A tyrosine on a helix of the target, the ribonuclease P protein component, lies at the heart of the site, where side chains from two helices of a 67-residue minibinder gather around it. All structures and binding outcomes described here are calculated, and none has been measured.

Target sequence: MNKQPKPLTLTLNKEFRHAYYQGKSCATPYFILYLVRGRTGMRRYGITTSKKLGGAVQRNRARRLLRTAVWALADELPPGKDLVFVARERILSAKSPEVAAALRSALQRVQREPASGVSRRRGKPPAKKAAVPAGSGKEA

Starting binder: MTKKELRDEAWETMIEFIAEVPEYLDDEEVKEYMRRFFAAEDNYDSDEAVEVYKEFIEFLKEIMEEQ

Computed backbone of the complex, before any changes:
Amino acid sequence: MNKQPKPLTLTLNKEFRHAYYQGKSCATPYFILYLVRGRTGMRRYGITTSKKLGGAVQRNRARRLLRTAVWALADELPPGKDLVFVARERILSAKSPEVAAALRSALQRVQREPASGVSRRRGKPPAKKAAVPAGSGKEA
Amino acid sequence: MTKKELRDEAWETMIEFIAEVPEYLDDEEVKEYMRRFFAAEDNYDSDEAVEVYKEFIEFLKEIMEEQ
Repeated sequence: MNKQPKPLTLTLNKEFRHAYYQGKSCATPYFILYLVRGRTGMRRYGITTSKKLGGAVQRNRARRLLRTAVWALADELPPGKDLVFVARERILSAKSPEVAAALRSALQRVQREPASGVSRRRGKPPAKKAAVPAGSGKEA
Repeated sequence: MTKKELRDEAWETMIEFIAEVPEYLDDEEVKEYMRRFFAAEDNYDSDEAVEVYKEFIEFLKEIMEEQ
């Protein structure tokens, strides 16, 4: 049937920056997904891991789980879009079907999100005070 | 700490923030700090950018420490 081309990986820092700066995002327990306009007809993705995830073994496991989910859903990826994942610690204890299910849900949710608003200035420079709503800060 | 090291720390801190406290990505003050950070990337070697990176790191870490 109509298999989509193999998703390509993002390789340039500016491509990741573009997603964070102008993309839509949504969270899952395993990752944050950014969706941003990419090249017409292409499906690309990138995976970011922080040092808090652990060493090379942990980071590579997170990348492998996300890559597997992307490939499992290759035909469901929106054309002309770049995906950027920020791995969360819980992904390290996840199984592949769980990550794929989370990605399927995240793809639907993120397309309904408004743009992040990060790319445009809307107000004065922020003060150095906490901006965290009290009800969300310490609740786990 | 060199300008490069500071910039790298700002990026790492932002990624940690996104992963740990994504519920704050919609906060308007967080968005403003993000805008300044990304604008500073256009001139990442400048003294102005260095000050933005320092403020950004401090702001994000303060939120994460409150968790």

That tyrosine, target Tyr20, meets Trp11, Met14 and Ile15 from the binder's first helix and Phe38 from its second. Binder Glu20 and Asp42 form salt bridges with target Lys52 and Arg17, respectively. Every substitution below is made in the running best, which is initially the starting binder.

## Variant 1: Glu29Tyr and Arg36Gln

With Glu29Tyr and Arg36Gln, the binder comes out about level in the prediction, and neither is kept. Both second-helix positions previously lack steady contacts. In a shifted pose, the tyrosine lies against target Arg121, Lys124 and Pro125, while the glutamine hydrogen-bonds to the backbone of target Ala130. This tail of the target is probably flexible, so holding it may bring little net benefit.

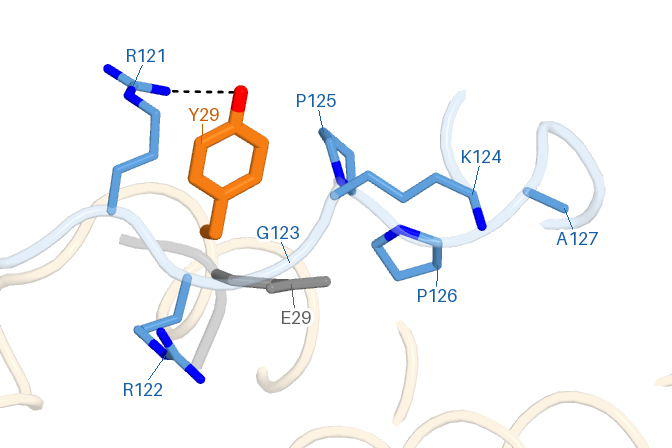
Glu29Tyr, with the old side chain in gray, the new one in orange and target residues Arg121 to Ala127 in blue. Dashes in these pictures mark polar contacts in a single prediction; the text goes by what most predictions agree on, which may be fewer bonds.

## Variant 2: Glu23Met and Leu25Tyr

Glu23Met and Leu25Tyr together come out far behind the running best. In this binder loop, position 23 makes no lasting contact before or after, and tyrosine at 25 only grazes target Ser25 and Tyr34, as leucine does. The pose moves, but the contacts leave the loss unexplained.

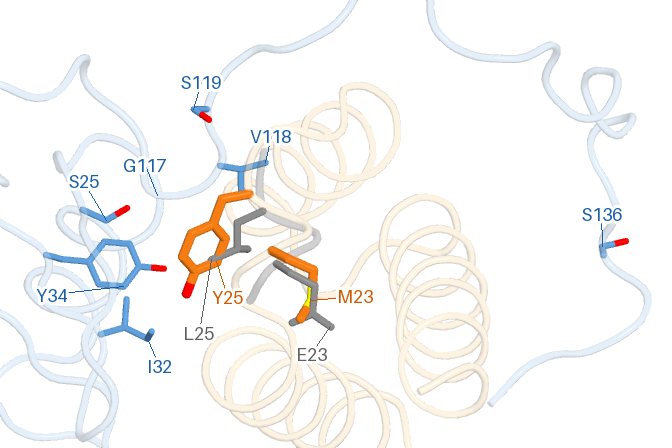
Leu25Tyr and Glu23Met, with target residues including Ser25, Ile32, Tyr34 and Val118.

## Variant 3: Glu12Arg and Met34Leu

The prediction puts Glu12Arg with Met34Leu behind. Binder Glu12 rests against target Ser50 and Lys51 and hydrogen-bonds to the Lys51 backbone, and arginine keeps none of this. Position 34 stays disengaged. As the pose shifts, binder Asp42 loses its salt bridge to target Arg17, and binder Arg7 approaches that same positive residue. Charge repulsion is a plausible cause, although the substitutions are not tested separately.

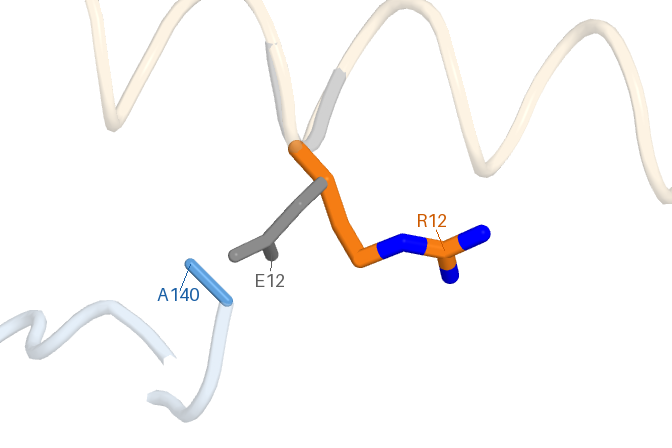
Glu12Arg and target Ala140, with the old binder overlaid on the new pose.

## Variant 4: Glu16Gln and Glu41Met

Combining Glu16Gln and Glu41Met brings the design out ahead in the prediction, making it the running best. Glutamine in the first helix leans on target Lys52 just as glutamate does. Methionine in the second brushes target Asn13 as well as Arg17. The adjusted pose adds packing of binder Trp11 against target Asn13 and binder Ile18 against target Tyr20. Better seating of these hydrophobic residues may explain the gain, which cannot be assigned to either substitution alone.

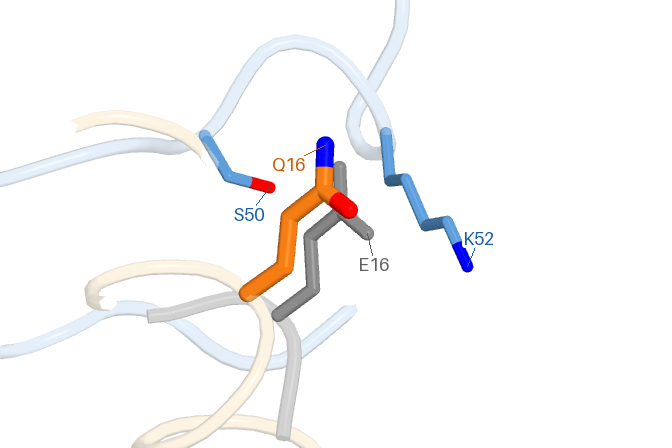
Glu16Gln beside target Ser50 and Lys52.

## Variant 5: Glu28Pro

Glu28Pro comes out ahead and is carried forward. Neither side chain holds a contact with the target, so the interface offers no explanation. Position 28 lies near the start of the second helix, where proline often fits and may steady the backbone.

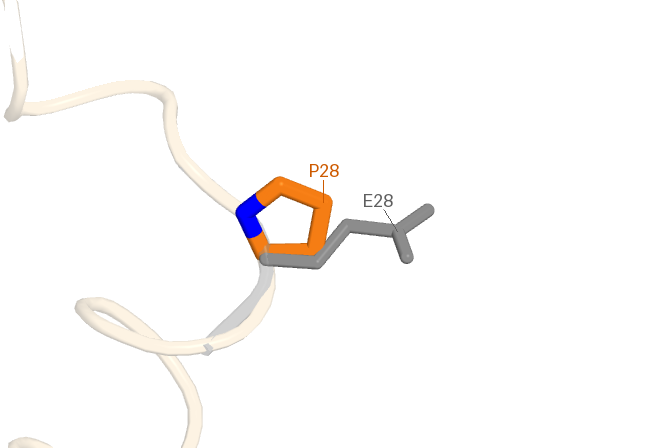
Glu28Pro, with the old binder overlaid on the new pose and no target residue close enough to draw.

## Variant 6: Leu6Ile

Leu6Ile falls behind in the prediction. The pose changes, although this first-helix position has no stable target contact in either form. Isoleucine branches close to the backbone and suits helices less well than leucine, so the cost may arise within the binder.

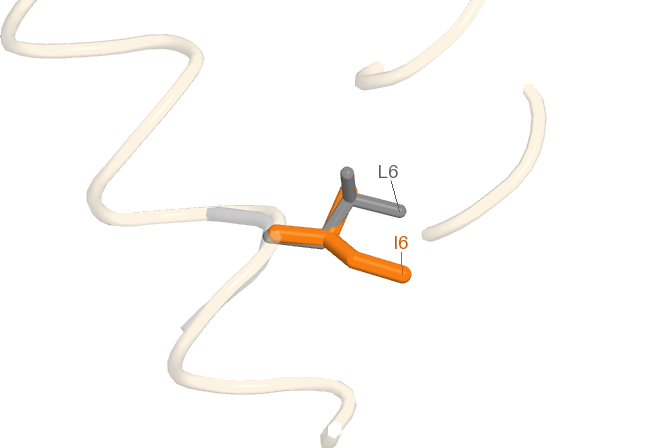
Leu6Ile, with the old binder superimposed on the new pose and no target residue in range.

## Variant 7: Glu23Tyr and Glu48Asp

The pair Glu23Tyr and Glu48Asp comes out behind the running best. Binder Glu23 only skims target Val118, whereas tyrosine, in an altered pose, sits against target Gly123 and hydrogen-bonds to the Lys124 backbone. Position 48 in the third helix remains uninvolved. Losing the loop's negative charge or weakening a helix with aspartate could outweigh the new tail contacts.

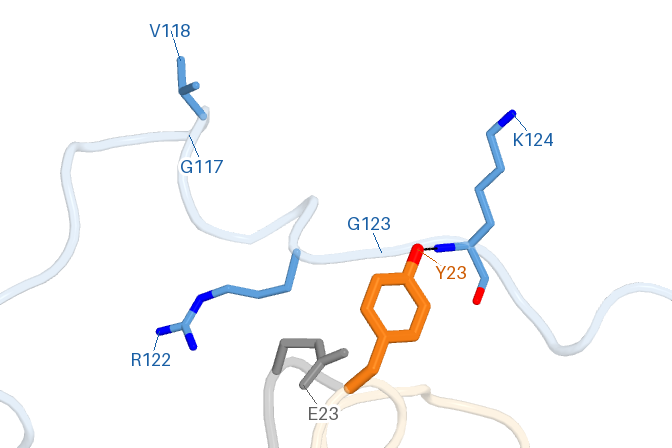
Glu23Tyr with target Val118, Gly123, Lys124 and their neighbors.

## Variant 8: Glu12Asp and Tyr53Phe

Glu12Asp with Tyr53Phe lands far behind in the prediction. Aspartate preserves the packing against target Ser50 and Lys51 and the backbone hydrogen bond, while neither ring at third-helix position 53 engages the target. The pose shifts and binder Ile15 gains a contact with target Thr49, none of which accounts for so large a drop.

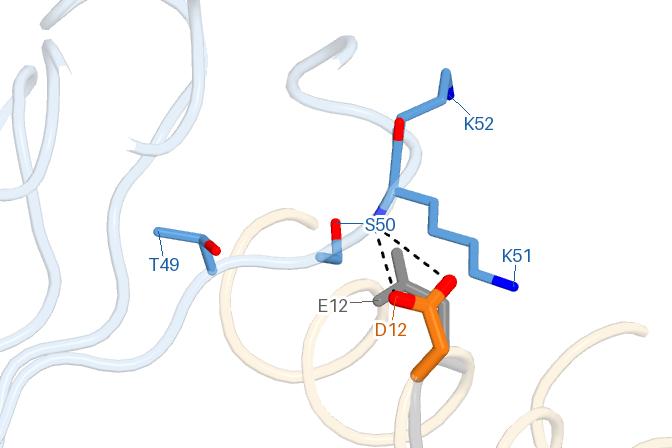
Glu12Asp beside target Thr49 to Lys52, with the old binder laid over the new pose.

## Variant 9: Leu25Asn and Asp26Phe

Leu25Asn and Asp26Phe leave the prediction essentially unchanged and are not retained. Both original loop residues touch the target only lightly. Asparagine now hydrogen-bonds to target Tyr34, and phenylalanine covers target Lys24, Ser25 and Ser116. The changed pose also brings binder Met34 onto target Tyr21. These gains may merely offset the loss of a leucine and a negative charge.

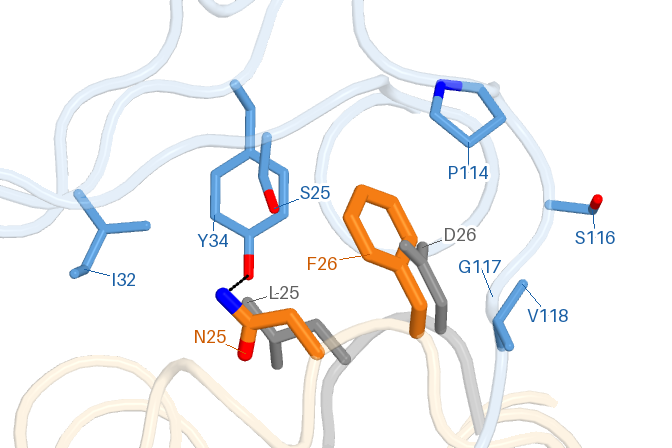
Asp26Phe and Leu25Asn, with target residues including Ser25, Tyr34 and Ser116.

## Variant 10: Glu12Asp

On its own, Glu12Asp comes out roughly even with the running best, which stays in place. The shorter acid again keeps the contacts with target Ser50 and Lys51, and binder Ile15 again reaches target Thr49. The large loss in variant 8 therefore points to Tyr53Phe, alone or in combination. Perhaps the tyrosine hydroxyl supports the binder's fold.

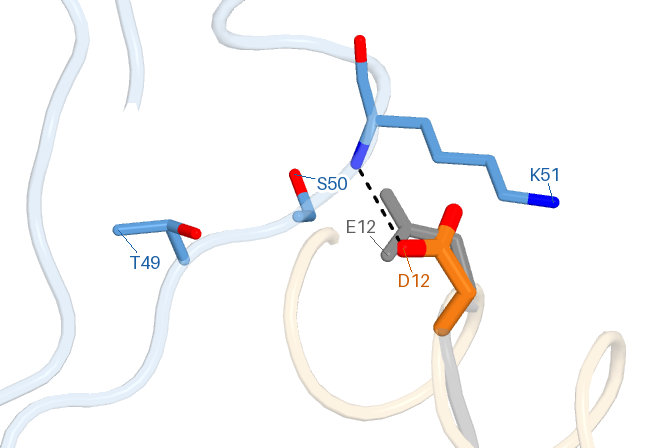
Glu12Asp near target Thr49, Ser50 and Lys51, with the old binder overlaid on the new pose.

## Variant 11: Tyr33Gln and Glu62Tyr

Tyr33Gln plus Glu62Tyr finishes about level, so the running best stands. Position 33 has no steady partner either way, but the previously free position 62 now meets target Ala130. In the new pose, binder Tyr24 reaches target Lys124, and binder Phe59 and Ile63 reach target Ala127. Once more, extra tail contacts come without a predicted advantage.

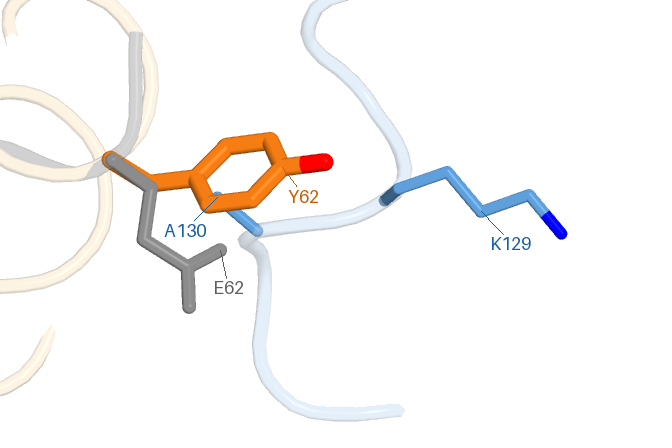
Glu62Tyr by target Lys129 and Ala130, with the old binder superimposed on the new pose.

## Variant 12: Arg36Met

Arg36Met comes out far behind. The pose moves, but neither residue contacts the target consistently, leaving the cause unclear. Since glutamine is tolerated here in variant 1, albeit in another background, polarity may matter more than positive charge.

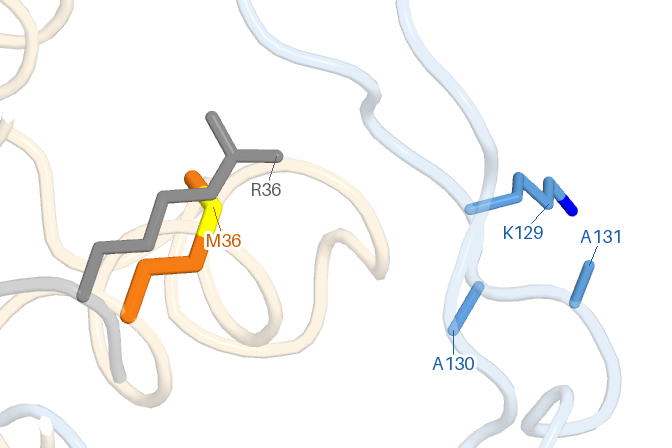
Arg36Met with target Lys129, Ala130 and Ala131.

## Variant 13: Lys31Arg

Lys31Arg roughly ties in the prediction and is not adopted. From the second helix, both side chains hydrogen-bond to the backbone of target Tyr21. Arginine also packs against that residue, as does binder Met34 after a shift in pose, and binder Glu29 forms a salt bridge with target Lys128. The shared hydrogen bond may count for more than these additions.

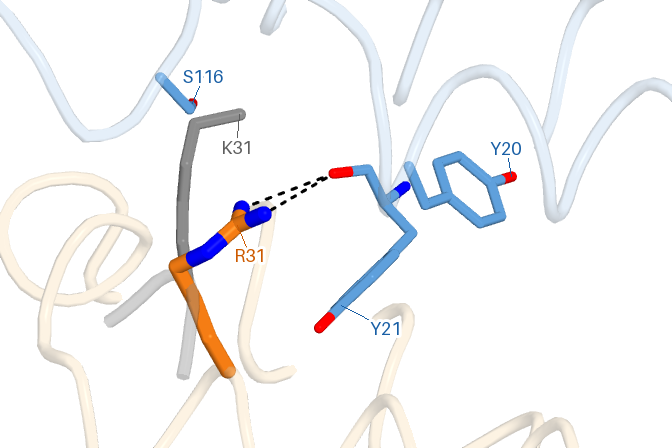
Lys31Arg with target Tyr20, Tyr21 and Ser116.

## Variant 14: Lys61Arg

Lys61Arg comes out neither clearly ahead nor behind, and lysine stays. This third-helix position keeps its charge and makes no steady target contact in either form, consistent with a neutral exchange.

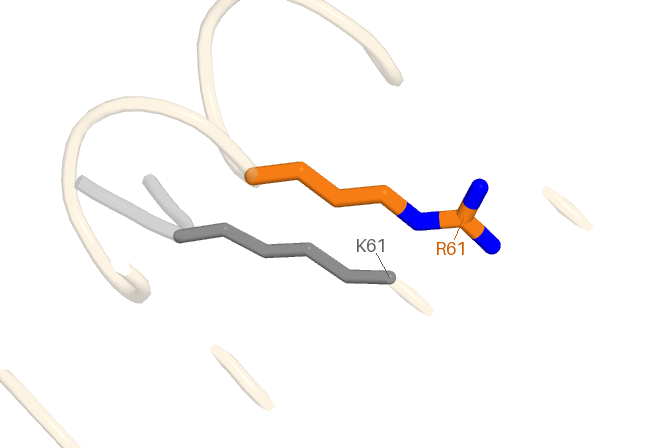
Lys61Arg, with no target residue near enough to show.

## Variant 15: Ala19Leu and Met41Val

Ala19Leu and Met41Val put the design far behind in the prediction. Binder Ala19 hydrogen-bonds through its backbone to target Arg88, whereas leucine instead presses against target Val86 and Arg88. Valine loses methionine's light touch on target Asn13 and Arg17. The rearranged pose gives the binder loop contacts with target Ser25 and Arg120, but breaks the hydrogen bond between the binder's Phe38 backbone and target Arg17. Leucine may be too bulky, or valine may unsettle the second helix.

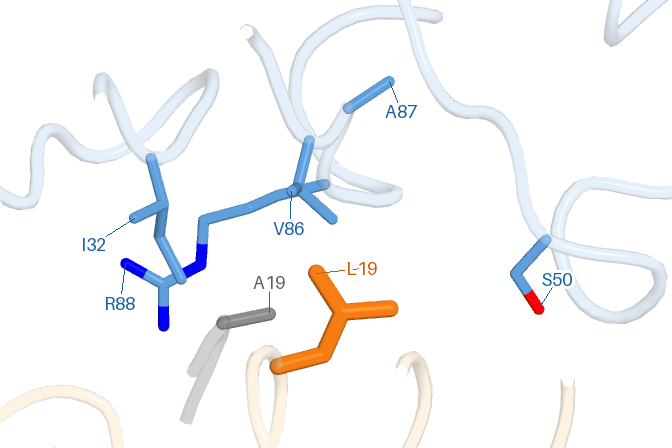
Ala19Leu among target Ile32, Ser50, Val86, Ala87 and Arg88.

## Variant 16: Met14Arg and Glu66Phe

Met14Arg with Glu66Phe comes out far behind, and the model cannot place this binder reliably. Beforehand, Met14 rests on target Tyr20 and Glu66 has no stable contact. A charge within the hydrophobic cluster is the likelier problem, but neither a dependable structure nor a single substitution confirms it.

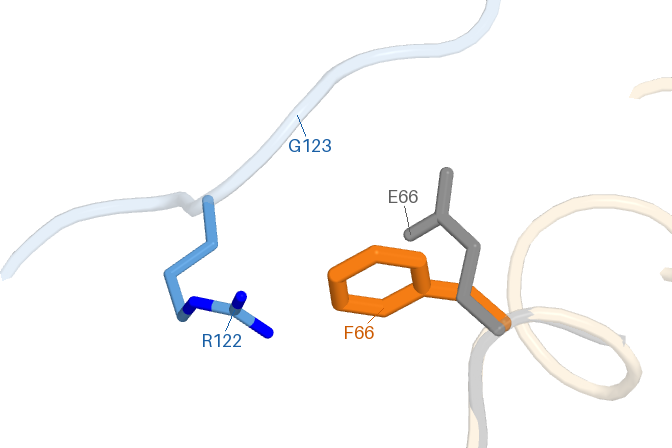
Glu66Phe near target Arg122 and Gly123, with the variant laid onto the earlier design's pose.

## The resulting design

The best design overall is variant 5, which carries Glu16Gln, Glu28Pro and Glu41Met. It comes out ahead of the starting binder, with a confidently predicted interface.

Final binder: MTKKELRDEAWETMIQFIAEVPEYLDDPEVKEYMRRFFAAMDNYDSDEAVEVYKEFIEFLKEIMEEQ

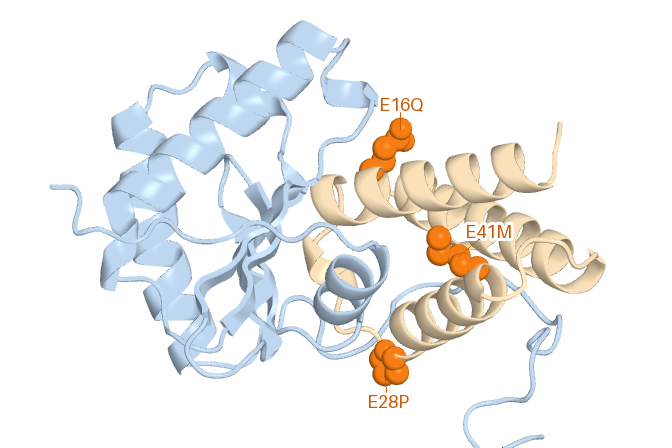
The whole final complex, with the target pale blue, the binder pale orange and side chains that differ from the start as orange spheres.

The predictions favor a hydrophobic binder face, with Trp11, Met14, Ile15, Ile18 and Phe38 around target Tyr20, and Ile18 and Pro22 on the strand surface around target Ile32. Polar contacts border it. Binder Glu20 and Asp42 pair with target Lys52 and Arg17, either acid at position 12 reaches the target's Lys51 backbone, and lysine or arginine at 31 reaches its Tyr21 backbone. Gln16 and Met41 are favored together, as is proline at 28.

The predictions also favor keeping binder Leu6, Tyr53 and a polar residue at 36, despite their lack of steady target contacts in the final design. Paired substitutions caution, less conclusively, against positive charge at 12 or 14, bulk at 19 and replacement of Glu23. Reaching for the target's tail brings no predicted improvement in these variants, so the priority is a well-seated hydrophobic face with its polar contacts intact.